Biochemist: The target is the cytotoxic translational repressor of a toxin-antitoxin stability system from Nostocales.

Target sequence: MSYQVQVLSTAVQQIERLNSQVQQQVMKKLEDLASNPIPEGARNLAVGENLYLVVINEYRIVYHIQEQDLLITVTKVAHSQDY

Starting minibinder: MSIRERVREFKRRPFNPDRRILFSLILDVMEDASDEDLEVGFRVLELLASGSSAAEELLRENEERFRRAIKDPESFELFLAAVRYLLSQ

Predicted complex (target, then binder):
């Protein structure tokens, strides 16, 4: 069972501003989320509303899960200081 | 002060980290909204930040406005998810 992952335009822009190594790490994490949407270490940012946060080094990926549609929407990718 | 300046100042307020993320998320999905629509969305945000029960009513009165202003359906669902959570706090 695999989720479709889409990235909001603002999050795309945030990813594009990262250096290429960080971009690759982010893309790998998004790929992993498609098959394991709530991995170990994921934090439920808004209980009951399916908003989650995962961490890569100093960066945070915020995403929304719509279980009925098997859809993950990536909403923010930013350095922890930019929140 | 313009709405865009007020939004910028709002993002700098010392909310706890999770609330700041949720407010920022709501504002991001309205980034391309008209200033008029953003005024209404920002009013909802201000009421949520102050803990006012009026936030829920204002949201309901303007649901079609927000649906139109947030053209991407997934972004609208995200908007609702964030606001509903903040209302429950």
């Amino acid at each position: 069972m695999s989720y479709q992952v889409q990235v909001l335009s603002t999050a795309v822009q945030q990813i594009e501003r990262l250096n290429s190594q960080v971009q690759q790490q982010v893309m790998k994490k998004l790929e992993d989320l498609a098959s394991n949407p709530i991995p170990e270490g994921a934090r439920n940012l808004a209980v009951g509303e399916n908003l989650y946060l995962v961490v890569i080094n100093e960066y945070r990926i915020v995403y929304h899960i719509q279980e009925q549609d098997l859809l993950i929407t990536v909403t923010k990718v930013a350095h922890s200081q930019d929140y | 002060m313009s709405i865009r300046e007020r939004v910028r100042e709002f993002k700098r307020r010392p909310f706890n980290p999770d609330r700041r993320i949720l407010f920022s998320l709501i504002l991001d999905v309205m980034e391309d909204a008209s200033d008029e629509d953003l005024e209404v969305g920002f009013r909802v945000l201000e009421l949520l930040a102050s803990g006012s029960s009026a936030a829920e009513e204002l949201l309901r009165e303007n649901e079609e406005r927000f649906r139109r202003a947030i053209k991407d359906p997934e972004s609208f669902e995200l908007f609702l998810a964030a606001v509903r959570y903040l209302l429950s706090q």

Structural biologist: All structures and outcomes here are computed by comparing modelled interfaces, not measured.

Biochemist: The first design changes the binder from S to L at position 24 and I to F at position 70. What happens?

Structural biologist: S24, in helix 2, hydrogen-bonds to target K76, while I70 has no lasting contact. Predicted binding is essentially unchanged, so the starting sequence remains the working design. L24 only grazes target K76, D82 and Y83, and F70 stays out of the interface. The serine's hydrogen bond seems dispensable.

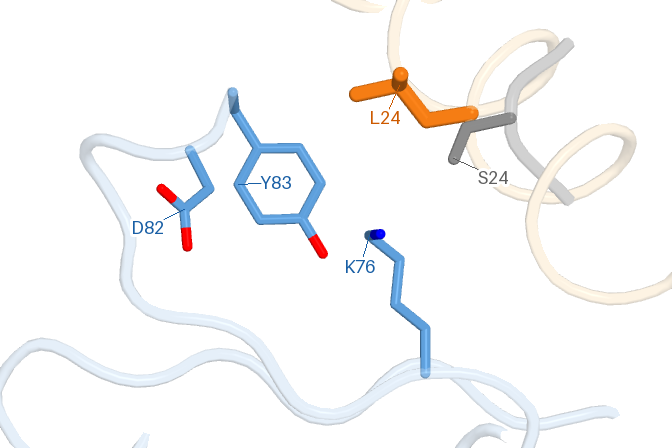
S to L at position 24 near target K76, D82 and Y83, with old side chains gray, new ones orange and target residues blue. The close-ups each come from a single predicted structure, whose polar contacts are dashed; some don't hold up in repeat predictions, and the text doesn't count them.

Biochemist: What about R to K at position 20, I to L at 21 and E to Q at 74?

Structural biologist: R20 lies against target Y83 and hydrogen-bonds to its backbone, I21 touches target L45 and Y83, and E74, in helix 5, meets target Q6 and L71. The trio is predicted to boost binding greatly and becomes the working design. K20 stays against Y83, Q74 makes only light contacts, and L21 additionally reaches target V62. Leucine may fit that hydrophobic patch better, though the three share the credit.

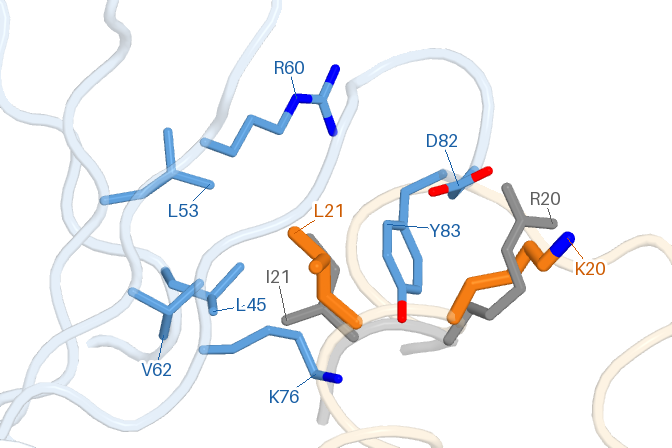
R to K at position 20 and I to L at 21, near target L45, V62 and Y83.

Biochemist: And L to F at position 21, L to A at 22 and A to I at 82?

Structural biologist: Both leucines touch target L45, with L21 also reaching V62 and Y83; binder A82 has no regular partner. These mutations are predicted to destabilize the complex severely. No reliable binding arrangement emerges, so I can only suggest that the ring crowds the patch or that alanine leaves L45 less covered.

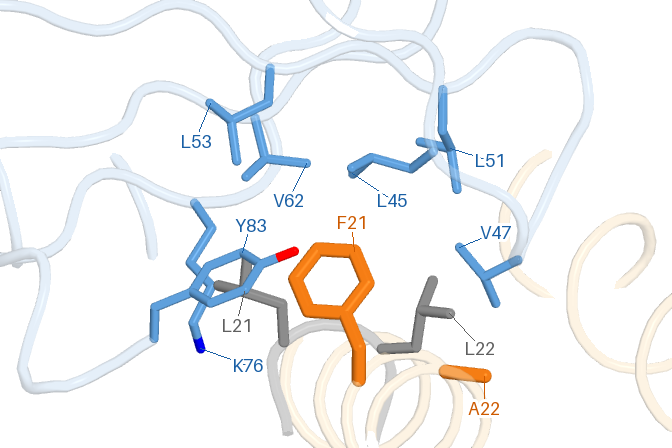
L to F at position 21 and L to A at 22, near target L45, V62 and Y83.

Biochemist: Suppose we take L to I at position 21 with Y to R at 85.

Structural biologist: L21 sits on that same patch, and Y85, in helix 5, rests against target loop residues A46 and V47. The pair is predicted to diminish binding sharply. I21 loses V62, and R85 loses V47 while hydrogen-bonding to the target's L45 backbone. Binder D18 and L22 also leave L45, so reduced nonpolar contact may outweigh the new bond.

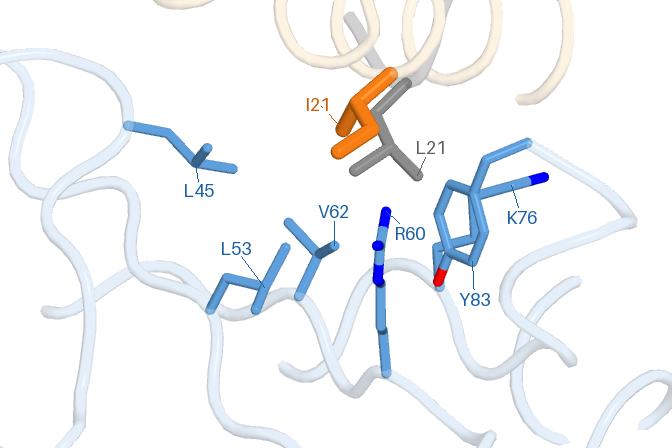
L to I at position 21, near target L45, V62 and Y83.

Biochemist: How do D to F at position 28 and Y to D at 85 fare?

Structural biologist: D28 touches target T10, hydrogen-bonds to Q14 and forms a salt bridge with K76; Y85 covers target A46 and V47. A large predicted loss of binding follows, and the binder cannot be placed with confidence. Phenylalanine can make neither polar bond, which may matter, but the tyrosine ring disappears too.

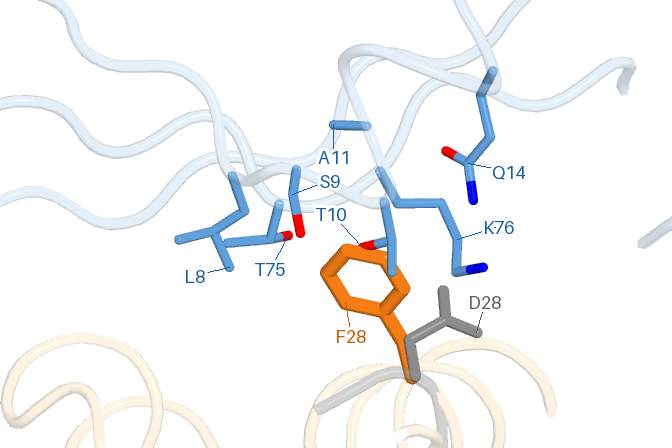
D to F at position 28, overlaid on the earlier design's pose, near target T10, Q14 and K76.

Biochemist: What comes of S to D at position 24 and S to A at 75?

Structural biologist: Here S24 hydrogen-bonds to target K76 and Y83, and binder S75 just brushes target L8. The pair is predicted to stabilize the complex substantially, making this the working design. D24 keeps only the bond to Y83, A75 settles against L8, and binder D72 and Q74 engage target Q6. Alanine plausibly suits both the helix and its nonpolar neighbour, though neither mutation is tested alone.

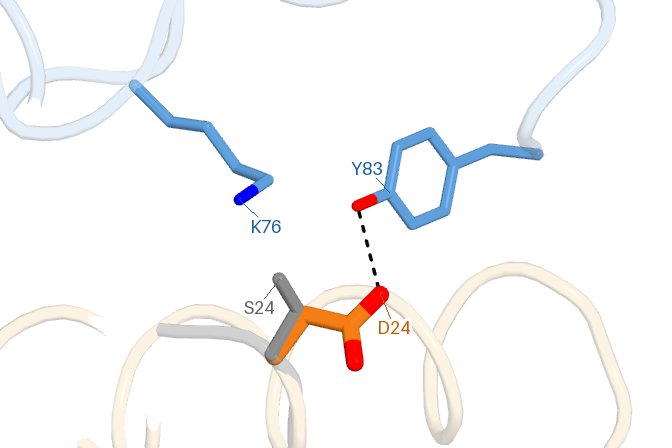
S to D at position 24, near target K76 and Y83.

Biochemist: Next, V to I at position 7 and K to R at 20?

Structural biologist: V7, in helix 1, makes no sustained target contact. K20 touches target Y83 and now hydrogen-bonds to the backbone of target D82. This design is predicted to diminish binding. R20 keeps the ring contact but lacks the bond, a possible cause, although I7 could act indirectly through the fold.

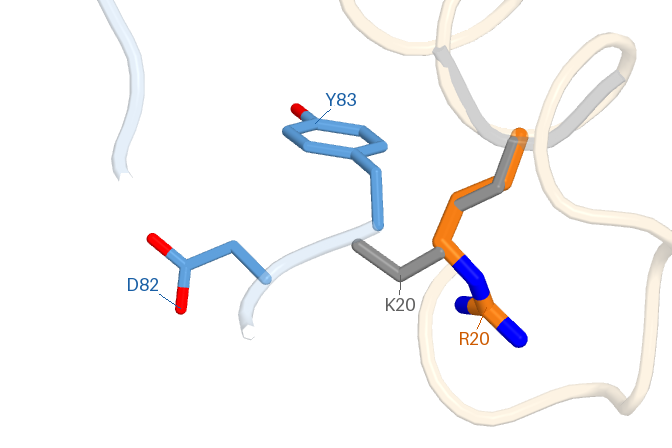
K to R at position 20, near target D82 and Y83.

Biochemist: Take L to W at position 21, E to H at 31 and Y to L at 85.

Structural biologist: L21 nestles among target L45, V62, K76 and Y83, loop residue E31 touches target T10, and Y85 meets target A46. Together the mutations are predicted to destabilize the complex greatly. The docking is too uncertain to read contacts from, but tryptophan, like phenylalanine, may be too bulky at 21.

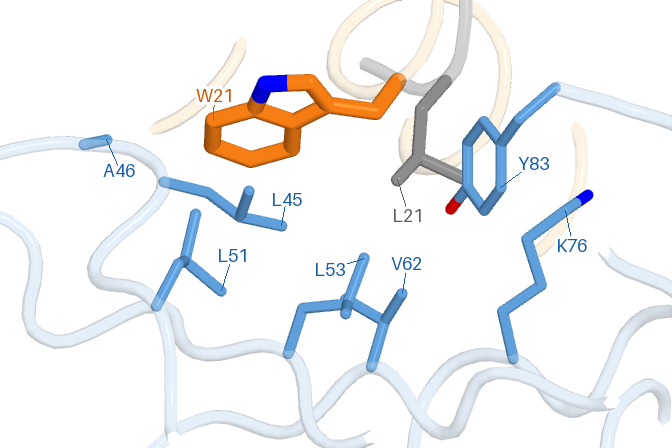
L to W at position 21, near target L45, V62, K76 and Y83.

Biochemist: What about Q to M at position 74 and R to I at 84?

Structural biologist: Q74 lies against target Q6 and L71 and hydrogen-bonds to Q66, while R84 forms a salt bridge with target E49. Predicted binding falls steeply, leaving no trustworthy model of the complex. Both replacements are nonpolar, so losing the polar partnerships at both ends of this helix's contact face is a plausible explanation.

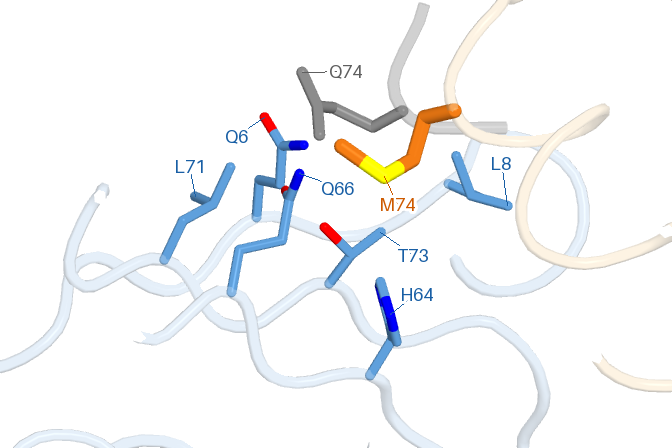
Q to M at position 74, near target Q6, Q66 and L71.

Biochemist: And V to W at position 29 with L to H at 78?

Structural biologist: V29 skims target L8, and L78 rests on target strand residues L51 and T75. The combination is predicted to diminish binding heavily. W29 reaches target T75, and H78 meets H64, T73 and T75, but binder P17, L22 and L25 each lose a contact. The new rings may be pushing helix 2 out of place.

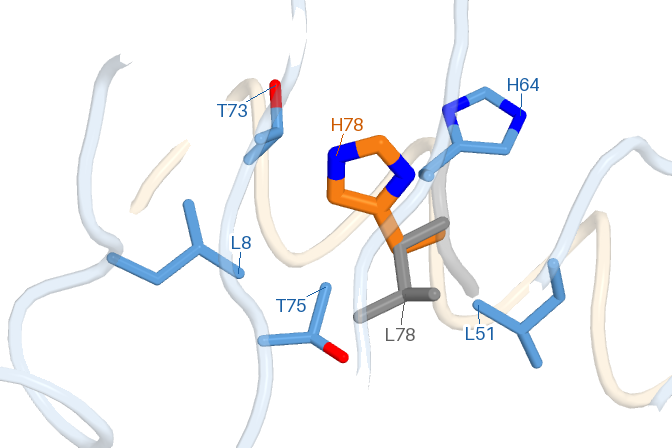
L to H at position 78, near target L51, H64, T73 and T75.

Biochemist: How about P to R at position 17 and D to I at 24?

Structural biologist: Both original residues touch target Y83, D24 with a hydrogen bond. A strongly destabilized complex is predicted. R17 brings its positive charge close to target R43, I24 leaves Y83, and binder K20, L22 and L25 lose contacts. Repulsion is a likely contributor, since losing a hydrogen bond at 24 was tolerated earlier.

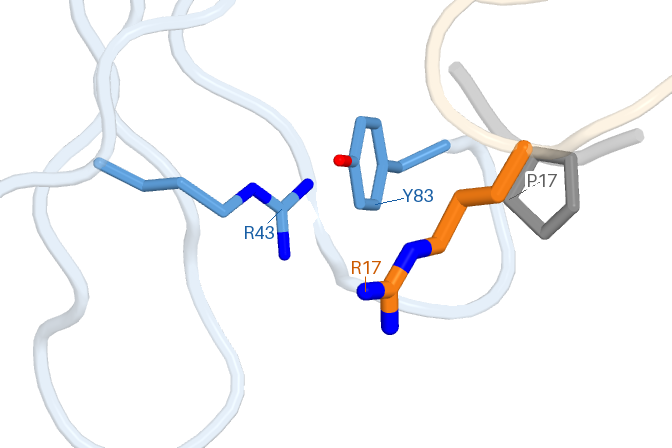
P to R at position 17, near target R43 and Y83.

Biochemist: Consider E to V at position 31 and A to L at 82.

Structural biologist: E31 sits against target T10, and binder A82 makes glancing contact with target L51. These are predicted to diminish binding drastically, with no dependable pose. The contacts explain little, though both designs that enlarge residue 82 fare poorly, so space there may be tight.

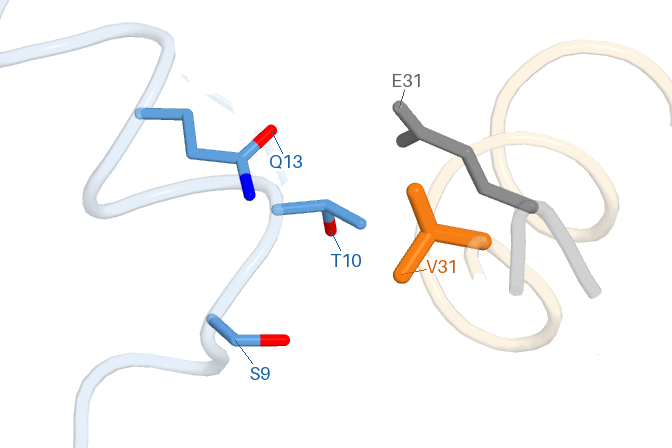
E to V at position 31, overlaid on the earlier design's pose, near target S9, T10 and Q13.

Biochemist: What do L to I at position 78 and A to I at 81 do?

Structural biologist: L78 touches target L51 and T75, and A81 touches target E49. The pair is predicted to boost binding and is carried forward as the working design. Both isoleucines reach target H64, and Y85 adds contacts with target V47 and E49, although binder L25 loses some. The branched side chains probably seat helix 5 more snugly.

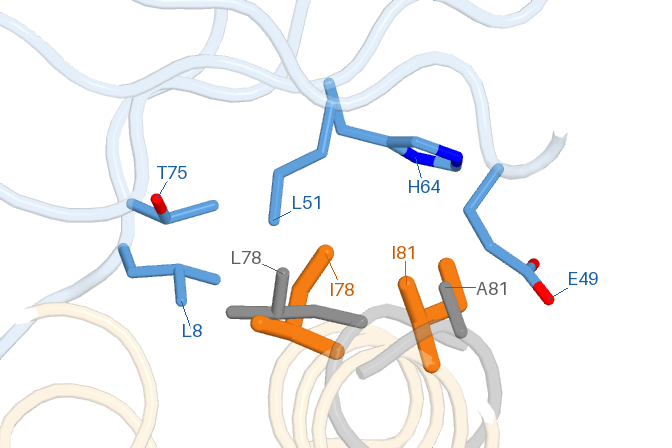
L to I at position 78 and A to I at 81, near target E49, H64 and T75.

Biochemist: Then L to V at position 22, L to H at 25 and D to Q at 28?

Structural biologist: L22 contacts target L45, L25 contacts target T75, and D28 bonds to target Q14 and K76. The set is predicted to destabilize the complex markedly, and the binder's placement becomes uncertain. Shortening one leucine, making another polar and removing the charge facing K76 could each contribute.

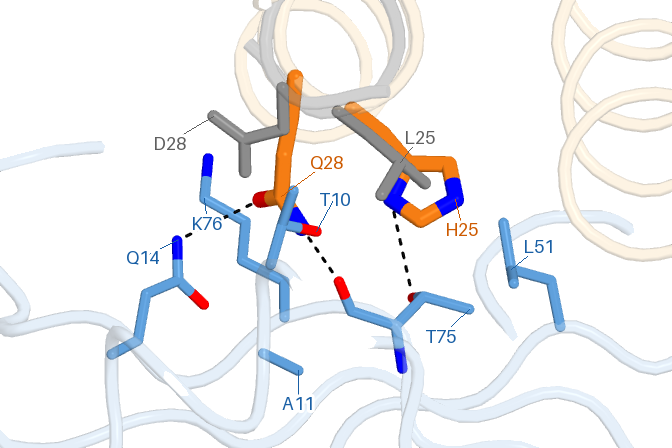
L to H at position 25 and D to Q at 28, near target Q14, T75 and K76.

Biochemist: And L to N at position 21 with L to I at 25?

Structural biologist: L21 spans target L45, V62, K76 and Y83, and L25 touches target T75. Predicted binding drops considerably. N21 hydrogen-bonds to Y83 but loses V62 and K76, I25 shifts onto K76, and the salt bridge to that lysine passes from binder D28 to D24. A polar amide probably suits this hydrophobic patch poorly.

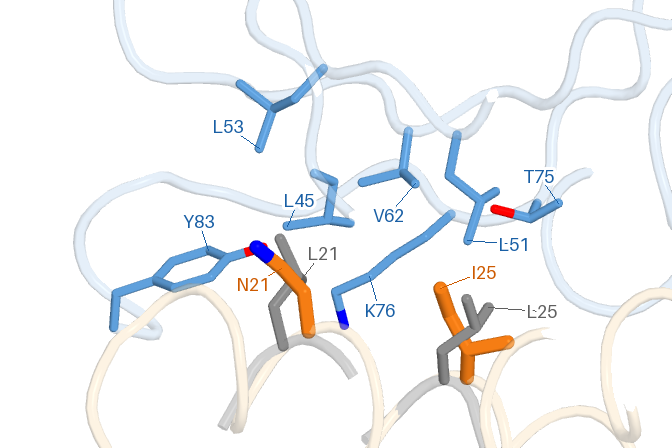
L to N at position 21 and L to I at 25, near target L45, V62, K76 and Y83.

Biochemist: What follows from I to Y at position 81 and Y to M at 85?

Structural biologist: I81 meets target E49 and H64, while Y85 lies along target A46, V47 and E49. This pair is predicted to diminish binding greatly. Y81 moves to target L51, M85 touches V47 and G48, and binder D18 and L22 lose target L45. The larger residue at 81 may disturb how both helices sit.

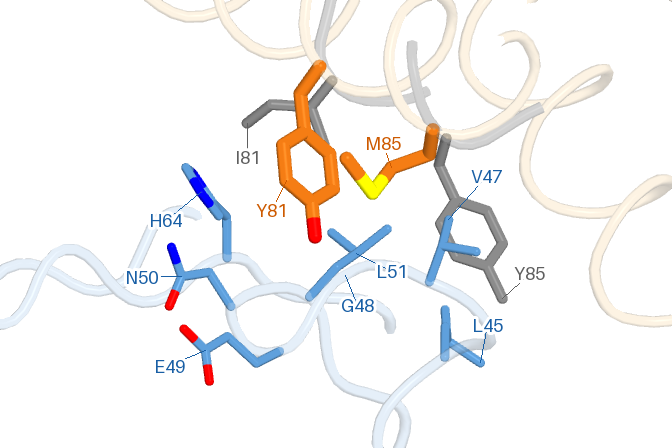
I to Y at position 81 and Y to M at 85, near target V47, E49, L51 and H64.

Biochemist: And L to I at position 21, D to L at 24 and Y to E at 85?

Structural biologist: L21 occupies the hydrophobic patch, D24 hydrogen-bonds to target Y83, and Y85 covers the target's A46 loop. Predicted binding stays about level, and the working design stands. On the target, I21 keeps only Y83, L24 meets K76 and E85 keeps A46. Binder I81 gains target L51 and R84 forms a salt bridge with target E49, perhaps compensating. So L21, D24 and Y85 all appear replaceable in some combinations.

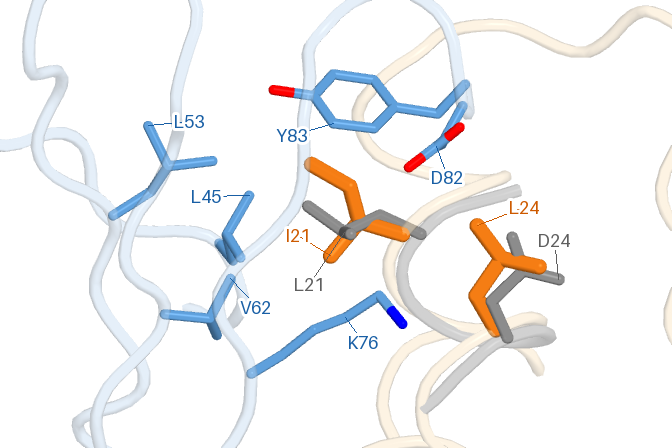
L to I at position 21 and D to L at 24, near target L45, K76 and Y83.

Biochemist: Which design is best overall, and what does this target want?

Structural biologist: The best carries K20, L21, D24, Q74, A75, I78 and I81. It is predicted to bind far better than the start, with a confidently modelled interface.

Final sequence: MSIRERVREFKRRPFNPDRKLLFDLILDVMEDASDEDLEVGFRVLELLASGSSAAEELLRENEERFRRAIKDPQAFEIFLIAVRYLLSQ

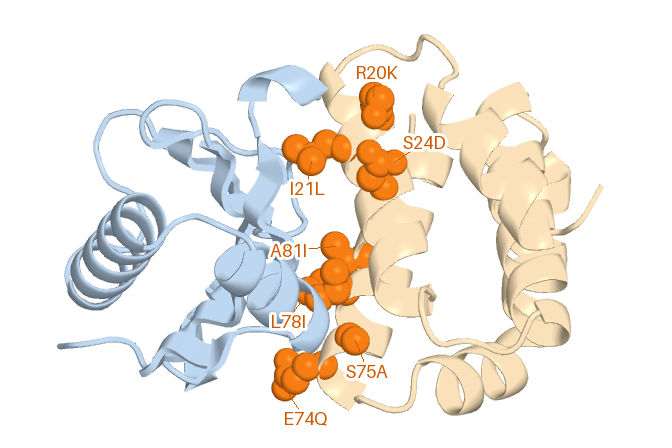
The final complex, with the target pale blue, the binder pale orange and side chains that differ from the start as orange spheres.

Structural biologist: The predictions favor two helices with medium-sized aliphatic side chains flanked by polar ones, though grouped mutations leave individual roles uncertain. On helix 2, that means leucines at 21, 22 and 25 against target L45, V62 and T75, with P17, K20 and D24 around target Y83. Acidic D18 and D28 pair with target R43 and K76.

On helix 5, they favor glutamine at 74 by target Q6, alanine at 75 against target L8, and isoleucines at 78 and 81 around target H64. Tyrosine at 85 suits the target's A46 loop, although glutamate is tolerated in one combination.

They argue against aromatic or polar residues at 21, rings at 78 or 81, extra bulk at 82, positive charge near target R43, and removing the charge at 28 or 84.